# Reshaping a Minibinder Against a BrnT Family Toxin

A methionine, flexible and nonpolar, lay among the strand residues of the binding site on a bacterial BrnT family toxin. Around these largely hydrophobic strands were loops and a helical surface bearing both acidic and basic side chains. An 87-residue minibinder met this site with its second and third helices.

Target sequence: MNIHEFIWNDDIIYHIARHNVDPEEVEEVCFGKPIIVKNKQASKGLNLTYYALGKTESGRYLFVMFIYFKNSRAMVVTARDMDENERKYYRRQSNND

Starting binder sequence: SNFRDPEHRRRYERLERRYVRIFRPYEAQAARGSSEALRRAYQRLAYASQFLATAEAVSGSGDDDLLDFALMATDRFLAQAEALLGL

Every structure here was predicted, and every outcome came from scoring the modelled interface, with no laboratory measurement. In each round, changes were made to the parent sequence, meaning the best binder so far.

## 1. S49Y and F77Y

With S49Y and F77Y, the design ranked far lower than the starting sequence. In helix 2, Ser49 had grazed target Gly45 and Leu46, whereas Tyr49 hydrogen-bonded to the backbone of target Lys44. In helix 3, Tyr77 exchanged the phenylalanine's packing against target Met75 for a hydrogen bond to target Asn9. Binder Asp65 also lost its bond to target His19. The new polar contacts apparently did not repay these losses, and the starting sequence was kept.

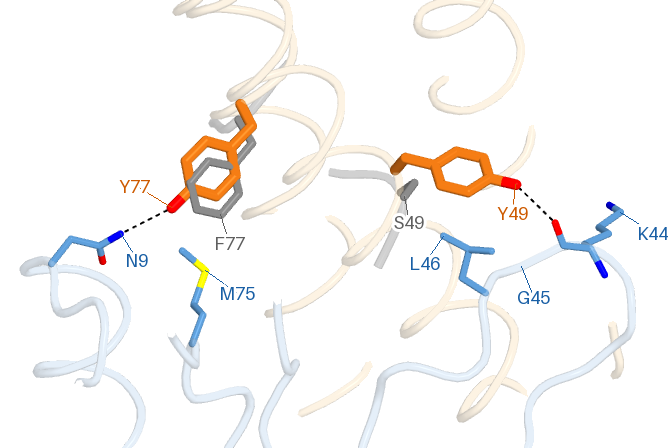
F77Y and S49Y are shown with old side chains in gray, new ones in orange, and target residues including Asn9, Lys44 and Met75 in blue. Each close-up shows one of several predicted models, with close polar atoms joined by dashes; only those that persist from model to model count as bonds in the text.

## 2. A46V and T54V

The helix 2 changes A46V and T54V were expected to enhance affinity. Binder Val46 rested against target Leu46, as alanine had. Thr54 had only brushed target Val77, but Val54 packed against it, plausibly because a methyl in place of a hydroxyl suited this nonpolar neighbor. Binder Tyr47 also reached target Ile7, while binder Arg76 lost its packing against target Asp11. Both changes entered the parent sequence, their individual contributions unresolved.

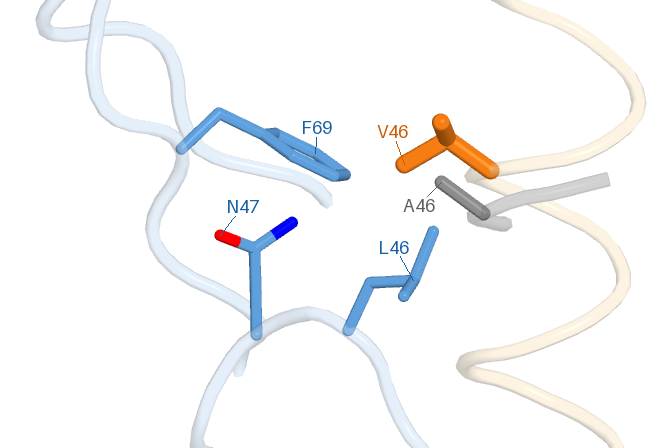
A46V is shown with target Leu46, Asn47 and Phe69.

## 3. Y47N and V54L

Y47N with V54L was far inferior by the score. In the parent's second helix, Tyr47 had covered target Ile7, Phe69 and Met75, and Val54 had met target Val77. The variant could not be placed reliably, so its contacts were unknown. A small polar amide was probably a poor substitute for a ring on that hydrophobic patch, although the larger leucine may also have interfered. Neither change was kept.

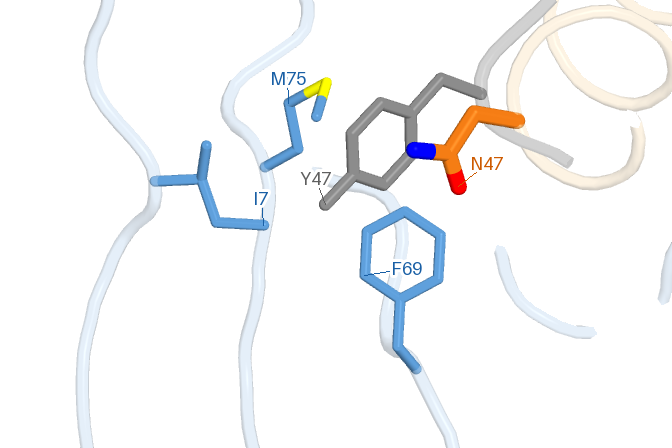
Y47N appears beside target Ile7, Phe69 and Met75.

## 4. Y12W and L66V

After Y12W and L66V, the design ranked about level with the parent sequence, which was retained. Position 12, in helix 1, made no consistent target contact with either ring. In helix 3, Val66 lay against target Thr78 as leucine had, suggesting that a shorter aliphatic group sufficed. Additional packing, of binder Val54 against target Ile67 and binder Arg76 against target Asp11, brought no evident net benefit.

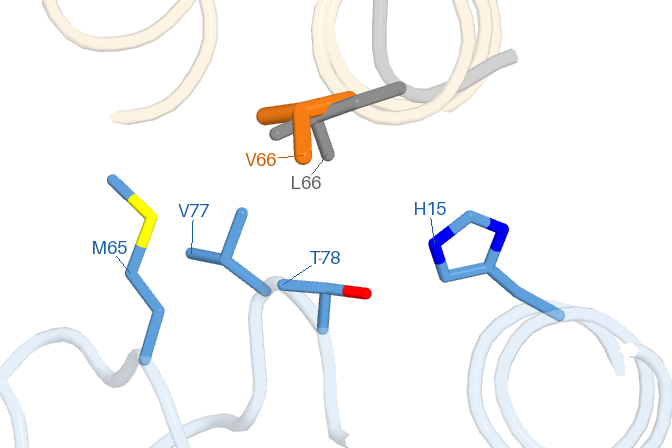
L66V is drawn with target His15, Met65, Val77 and Thr78.

## 5. Y47L and F69L

Together, Y47L and F69L were expected to reduce affinity greatly. Binder Leu47 still touched target Phe69 and Met75 but no longer reached Ile7. At the binder's own position 69, in helix 3, leucine kept the contacts with target Asp11, Ile12 and His15. Leucine offers less surface than a flat aromatic ring, so it may have met similar neighbors while filling the space less well. The pair was discarded.

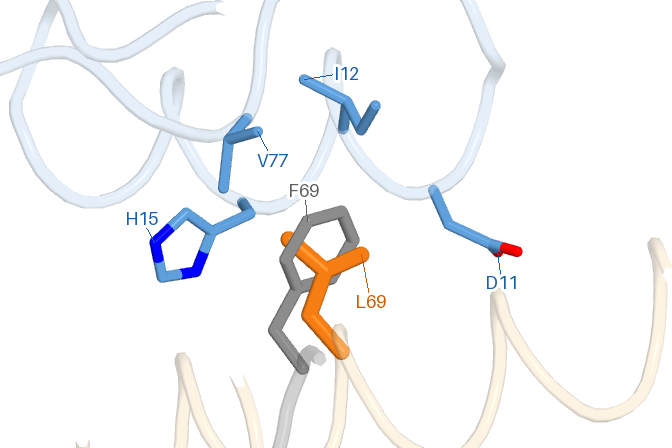
F69L is seen among target Asp11, Ile12, His15 and Val77.

## 6. E56L and M72R

The variant carrying E56L and M72R ranked lower and was dropped. Glu56, in helix 2, had lightly touched target Lys44, and Met72, in helix 3, had leaned against target Asp11. Neither replacement held a steady contact, even though arginine can in principle pair with aspartate. Removing a negative charge near the target's lysine may have mattered, but the paired changes left the cause uncertain.

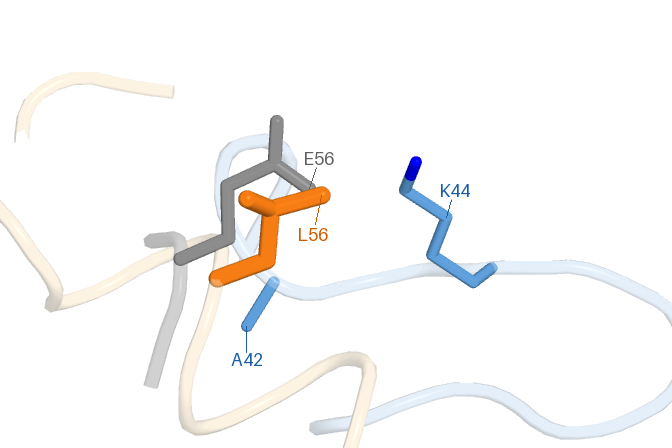
E56L is shown near target Ala42 and Lys44.

## 7. R76N and F77Q

R76N and F77Q, adjacent in helix 3, made the design markedly inferior by the score. The salt bridge from Arg76 to target Asp11 became a hydrogen bond from a neutral amide. Gln77 skimmed target Asn9 instead of packing against Met75, and binder Phe51 lost contact with target Ile67 and Val77. Giving up a charge pair and a hydrophobic ring together seemed to loosen helix 2 as well. The parent sequence stood.

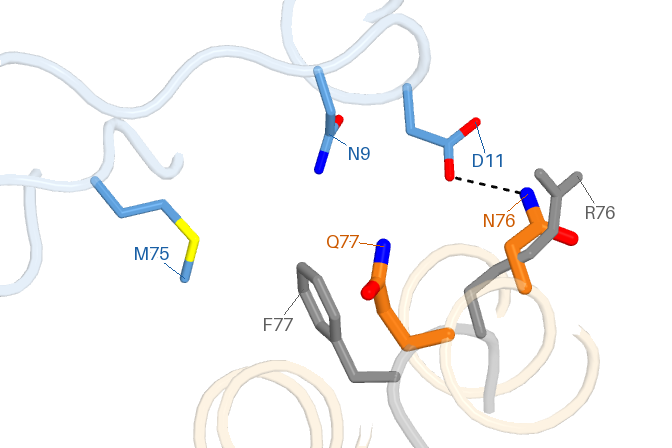
R76N and F77Q appear with target Asn9, Asp11 and Met75.

## 8. A70T and A73I

The combination of A70T and A73I was superior by the score. Neither alanine in helix 3 had consistently reached the target. Thr70 now made a glancing contact with target Val77, while Ile73 packed against target Asp11 and Ile12. The branched isoleucine plausibly filled unused space against the target's helix, although its effect was not separated from the threonine's. Both changes joined Val46 and Val54 in the parent sequence.

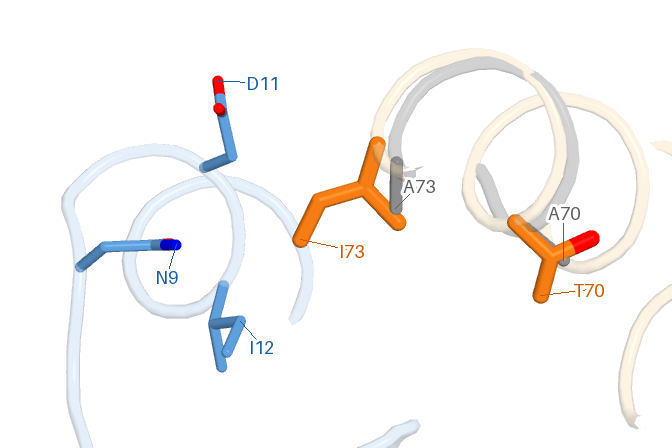
A73I and A70T are drawn with target Asn9, Asp11 and Ile12.

## 9. S1M and Q50N

S1M and Q50N left predicted affinity essentially unchanged. The binder's first residue had no regular target contact as either serine or methionine. In helix 2, Asn50 lay against target Asn47 and Ile67 just as Gln50 had, so an amide shorter by one methylene appeared adequate. The changes were not adopted.

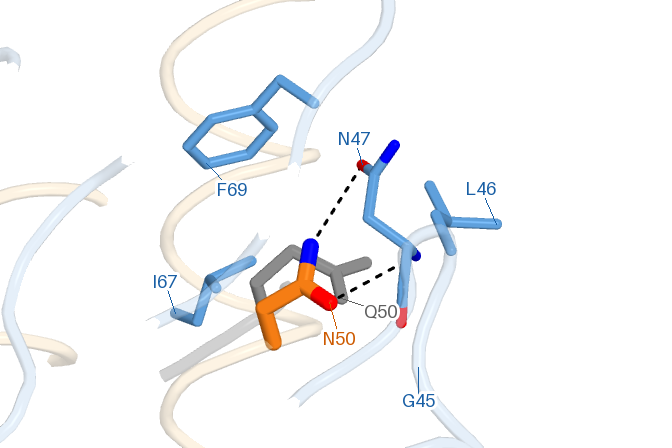
Q50N is shown with target residues including Leu46, Asn47 and Ile67.

## 10. D65E and L66Y

With D65E and L66Y in helix 3, the design ranked far below the parent sequence and was set aside. The contacts did not explain this: Glu65 preserved the salt bridge to target Arg18, Tyr66 still met target Thr78, and binder Val54 gained contact with target Ile67. Both replacements were larger and might have fitted less comfortably against the same partners.

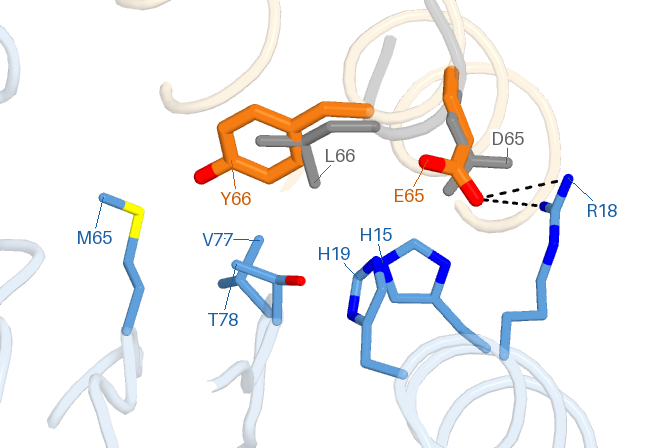
L66Y and D65E are seen with target residues including Arg18, His19 and Thr78.

## 11. F51M and F69Q

A large reduction in affinity was expected from F51M and F69Q. In helix 2, Phe51 had spanned target Ile67, Met75 and Val77, of which methionine retained only Met75. Binder Gln69 touched and hydrogen-bonded to target His15 but relinquished Asp11 and Ile12, and binder Ile73 also left target Asp11. New contacts from binder Gln50 and Val54 apparently could not replace the broad packing of two rings. The parent sequence was kept.

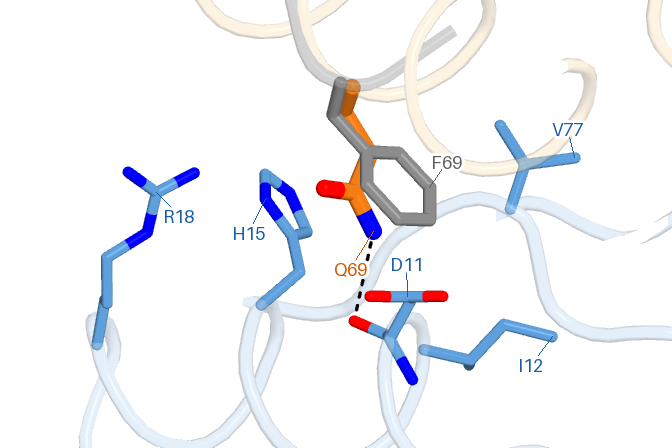
F69Q appears with target residues including Asp11, Ile12 and His15.

## 12. V54I and F69T

V54I paired with F69T was much inferior by the score. Binder Ile54 reached target Ile67 as well as Val77, and binder Gln50 gained hydrogen bonds to target Thr49 and the backbone of target Ala42. Binder Thr69, however, held only target Asp11, losing Ile12 and His15. The pair was rejected. As in rounds 5 and 11, a steep decline accompanied removal of this ring, suggesting its importance, though it was never changed alone.

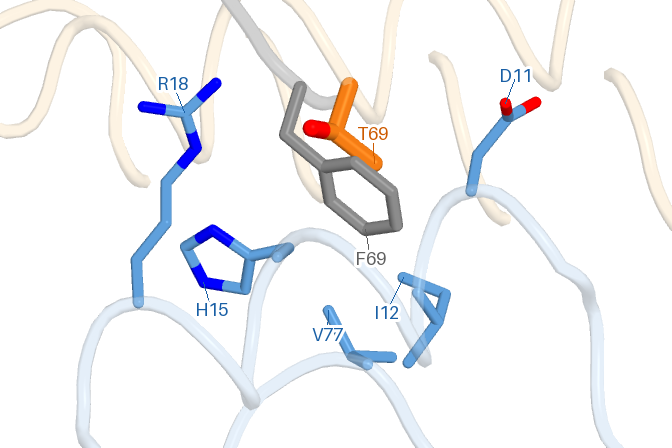
F69T is drawn among target Asp11, Ile12, His15, Arg18 and Val77.

## 13. A53Q and I73R

The design bearing A53Q and I73R ranked far lower and was not carried forward. In helix 2, Ala53 had skirted target Ser43 and Gly45, whereas glutamine packed against target Lys44, Gly45 and Leu48. Arg73 formed a salt bridge with target Asp11 but lost the isoleucine's contact with target Ile12. Binder Phe51 and Val54 both parted from target Val77. The new interactions seemed to come at the expense of more valuable hydrophobic packing.

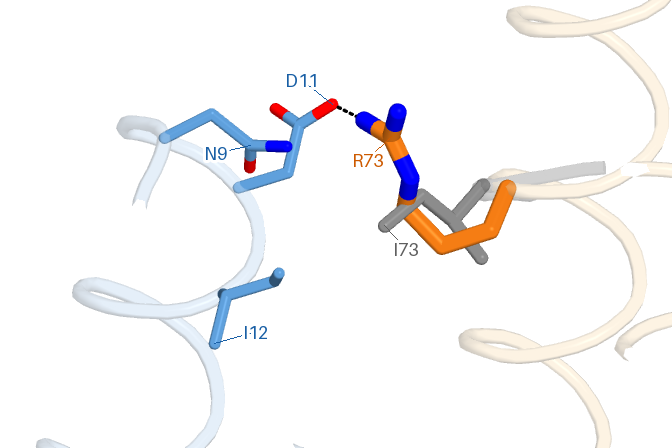
I73R is shown beside target Asn9, Asp11 and Ile12.

## 14. F51D and L66F

F51D and L66F were expected to reduce affinity sharply. The prediction gave no trustworthy arrangement of the complex. In the parent, Phe51 had rested on target Ile67, Met75 and Val77, and Leu66 on target Thr78. Burying a carboxylate among nonpolar residues would probably be costly, and a ring at binder position 66 had also accompanied the decline in round 10. Both changes were discarded.

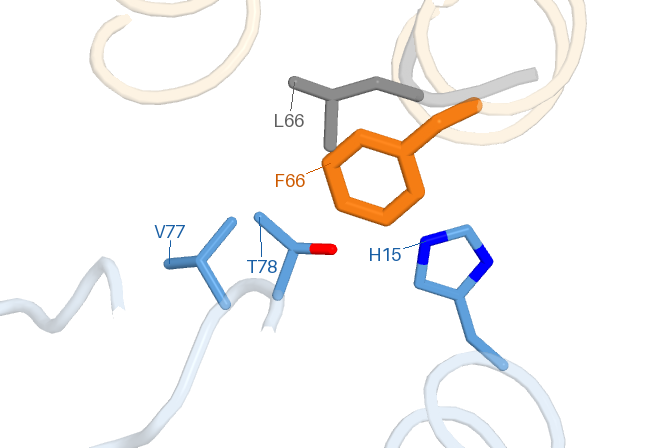
L66F appears with target His15, Val77 and Thr78.

## 15. F51Y and R76K

F51Y with R76K was comparable to the parent sequence by the score. Tyr51 preserved the ring's contacts with target Ile67, Met75 and Val77 and added a hydrogen bond to the backbone of target Val76. Lys76 maintained both packing and a salt bridge with target Asp11. Conserving the ring and the positive charge seemed sufficient, but the extra bond brought no clear net advantage, and the parent remained.

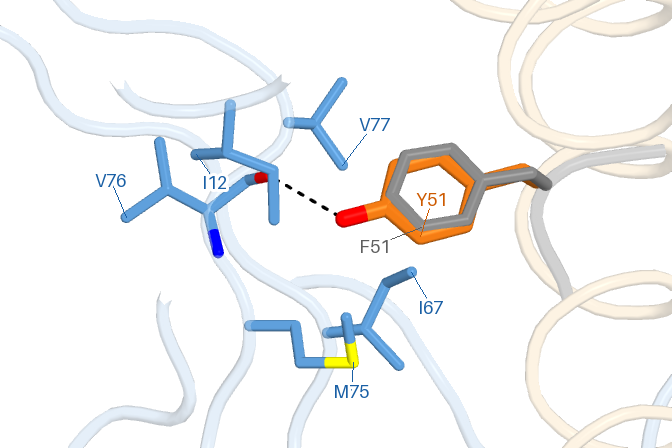
F51Y is seen with target residues including Ile67, Met75, Val76 and Val77.

## 16. A53L and M72N

Following A53L and M72N, the design ranked about the same, and the parent sequence was retained. Leu53 packed against target Lys44 and Gly45, where alanine had only grazed the loop. Asn72 lacked the methionine's contact with target Asp11, while binder Phe69 gained one with target Val77. Either these contacts mattered little or the gains offset the loss.

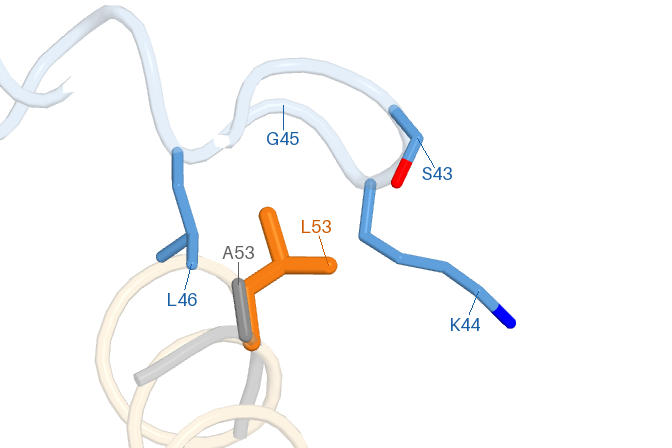
A53L is drawn beside target Ser43, Lys44, Gly45 and Leu46.

## The resulting design

The best design came from round 8 and carried A46V, T54V, A70T and A73I. It ranked far higher than the starting sequence, and its interface was predicted with confidence.

Final binder sequence: SNFRDPEHRRRYERLERRYVRIFRPYEAQAARGSSEALRRAYQRLVYASQFLAVAEAVSGSGDDDLLDFTLMITDRFLAQAEALLGL

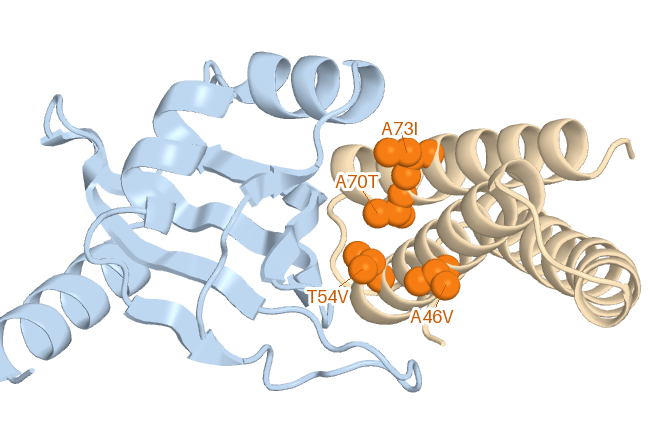
The whole final complex shows the target in pale blue and the binder in pale orange, with side chains that differ from the start as orange spheres.

## What the predictions favored

Because changes came in pairs, preferences at single positions were inferences. The predictions favored aromatic binder residues over the target's hydrophobic strands: Tyr47 against target Ile7, Phe69 and Met75, phenylalanine or tyrosine at 51 against target Ile67, Met75 and Val77, and Phe77 against target Met75. On the target's helix, they favored binder Phe69 across Asp11, Ile12 and His15.

Gains came with branched side chains around these rings, notably Val54 against target Val77 and Ile73 against target Asp11 and Ile12, introduced alongside Val46 and Thr70. The favored charge pairs joined binder Asp65 to target Arg18, and arginine or lysine at binder position 76 to target Asp11. Glutamine or asparagine served at binder position 50, and leucine or valine at 66.

The predictions argued against replacing the interface rings with nonaromatic residues and, less certainly, against tyrosine at binder position 77, arginine at 73 or a ring at 66. Designs that gained a hydrogen bond or salt bridge while surrendering hydrophobic packing consistently ranked lower.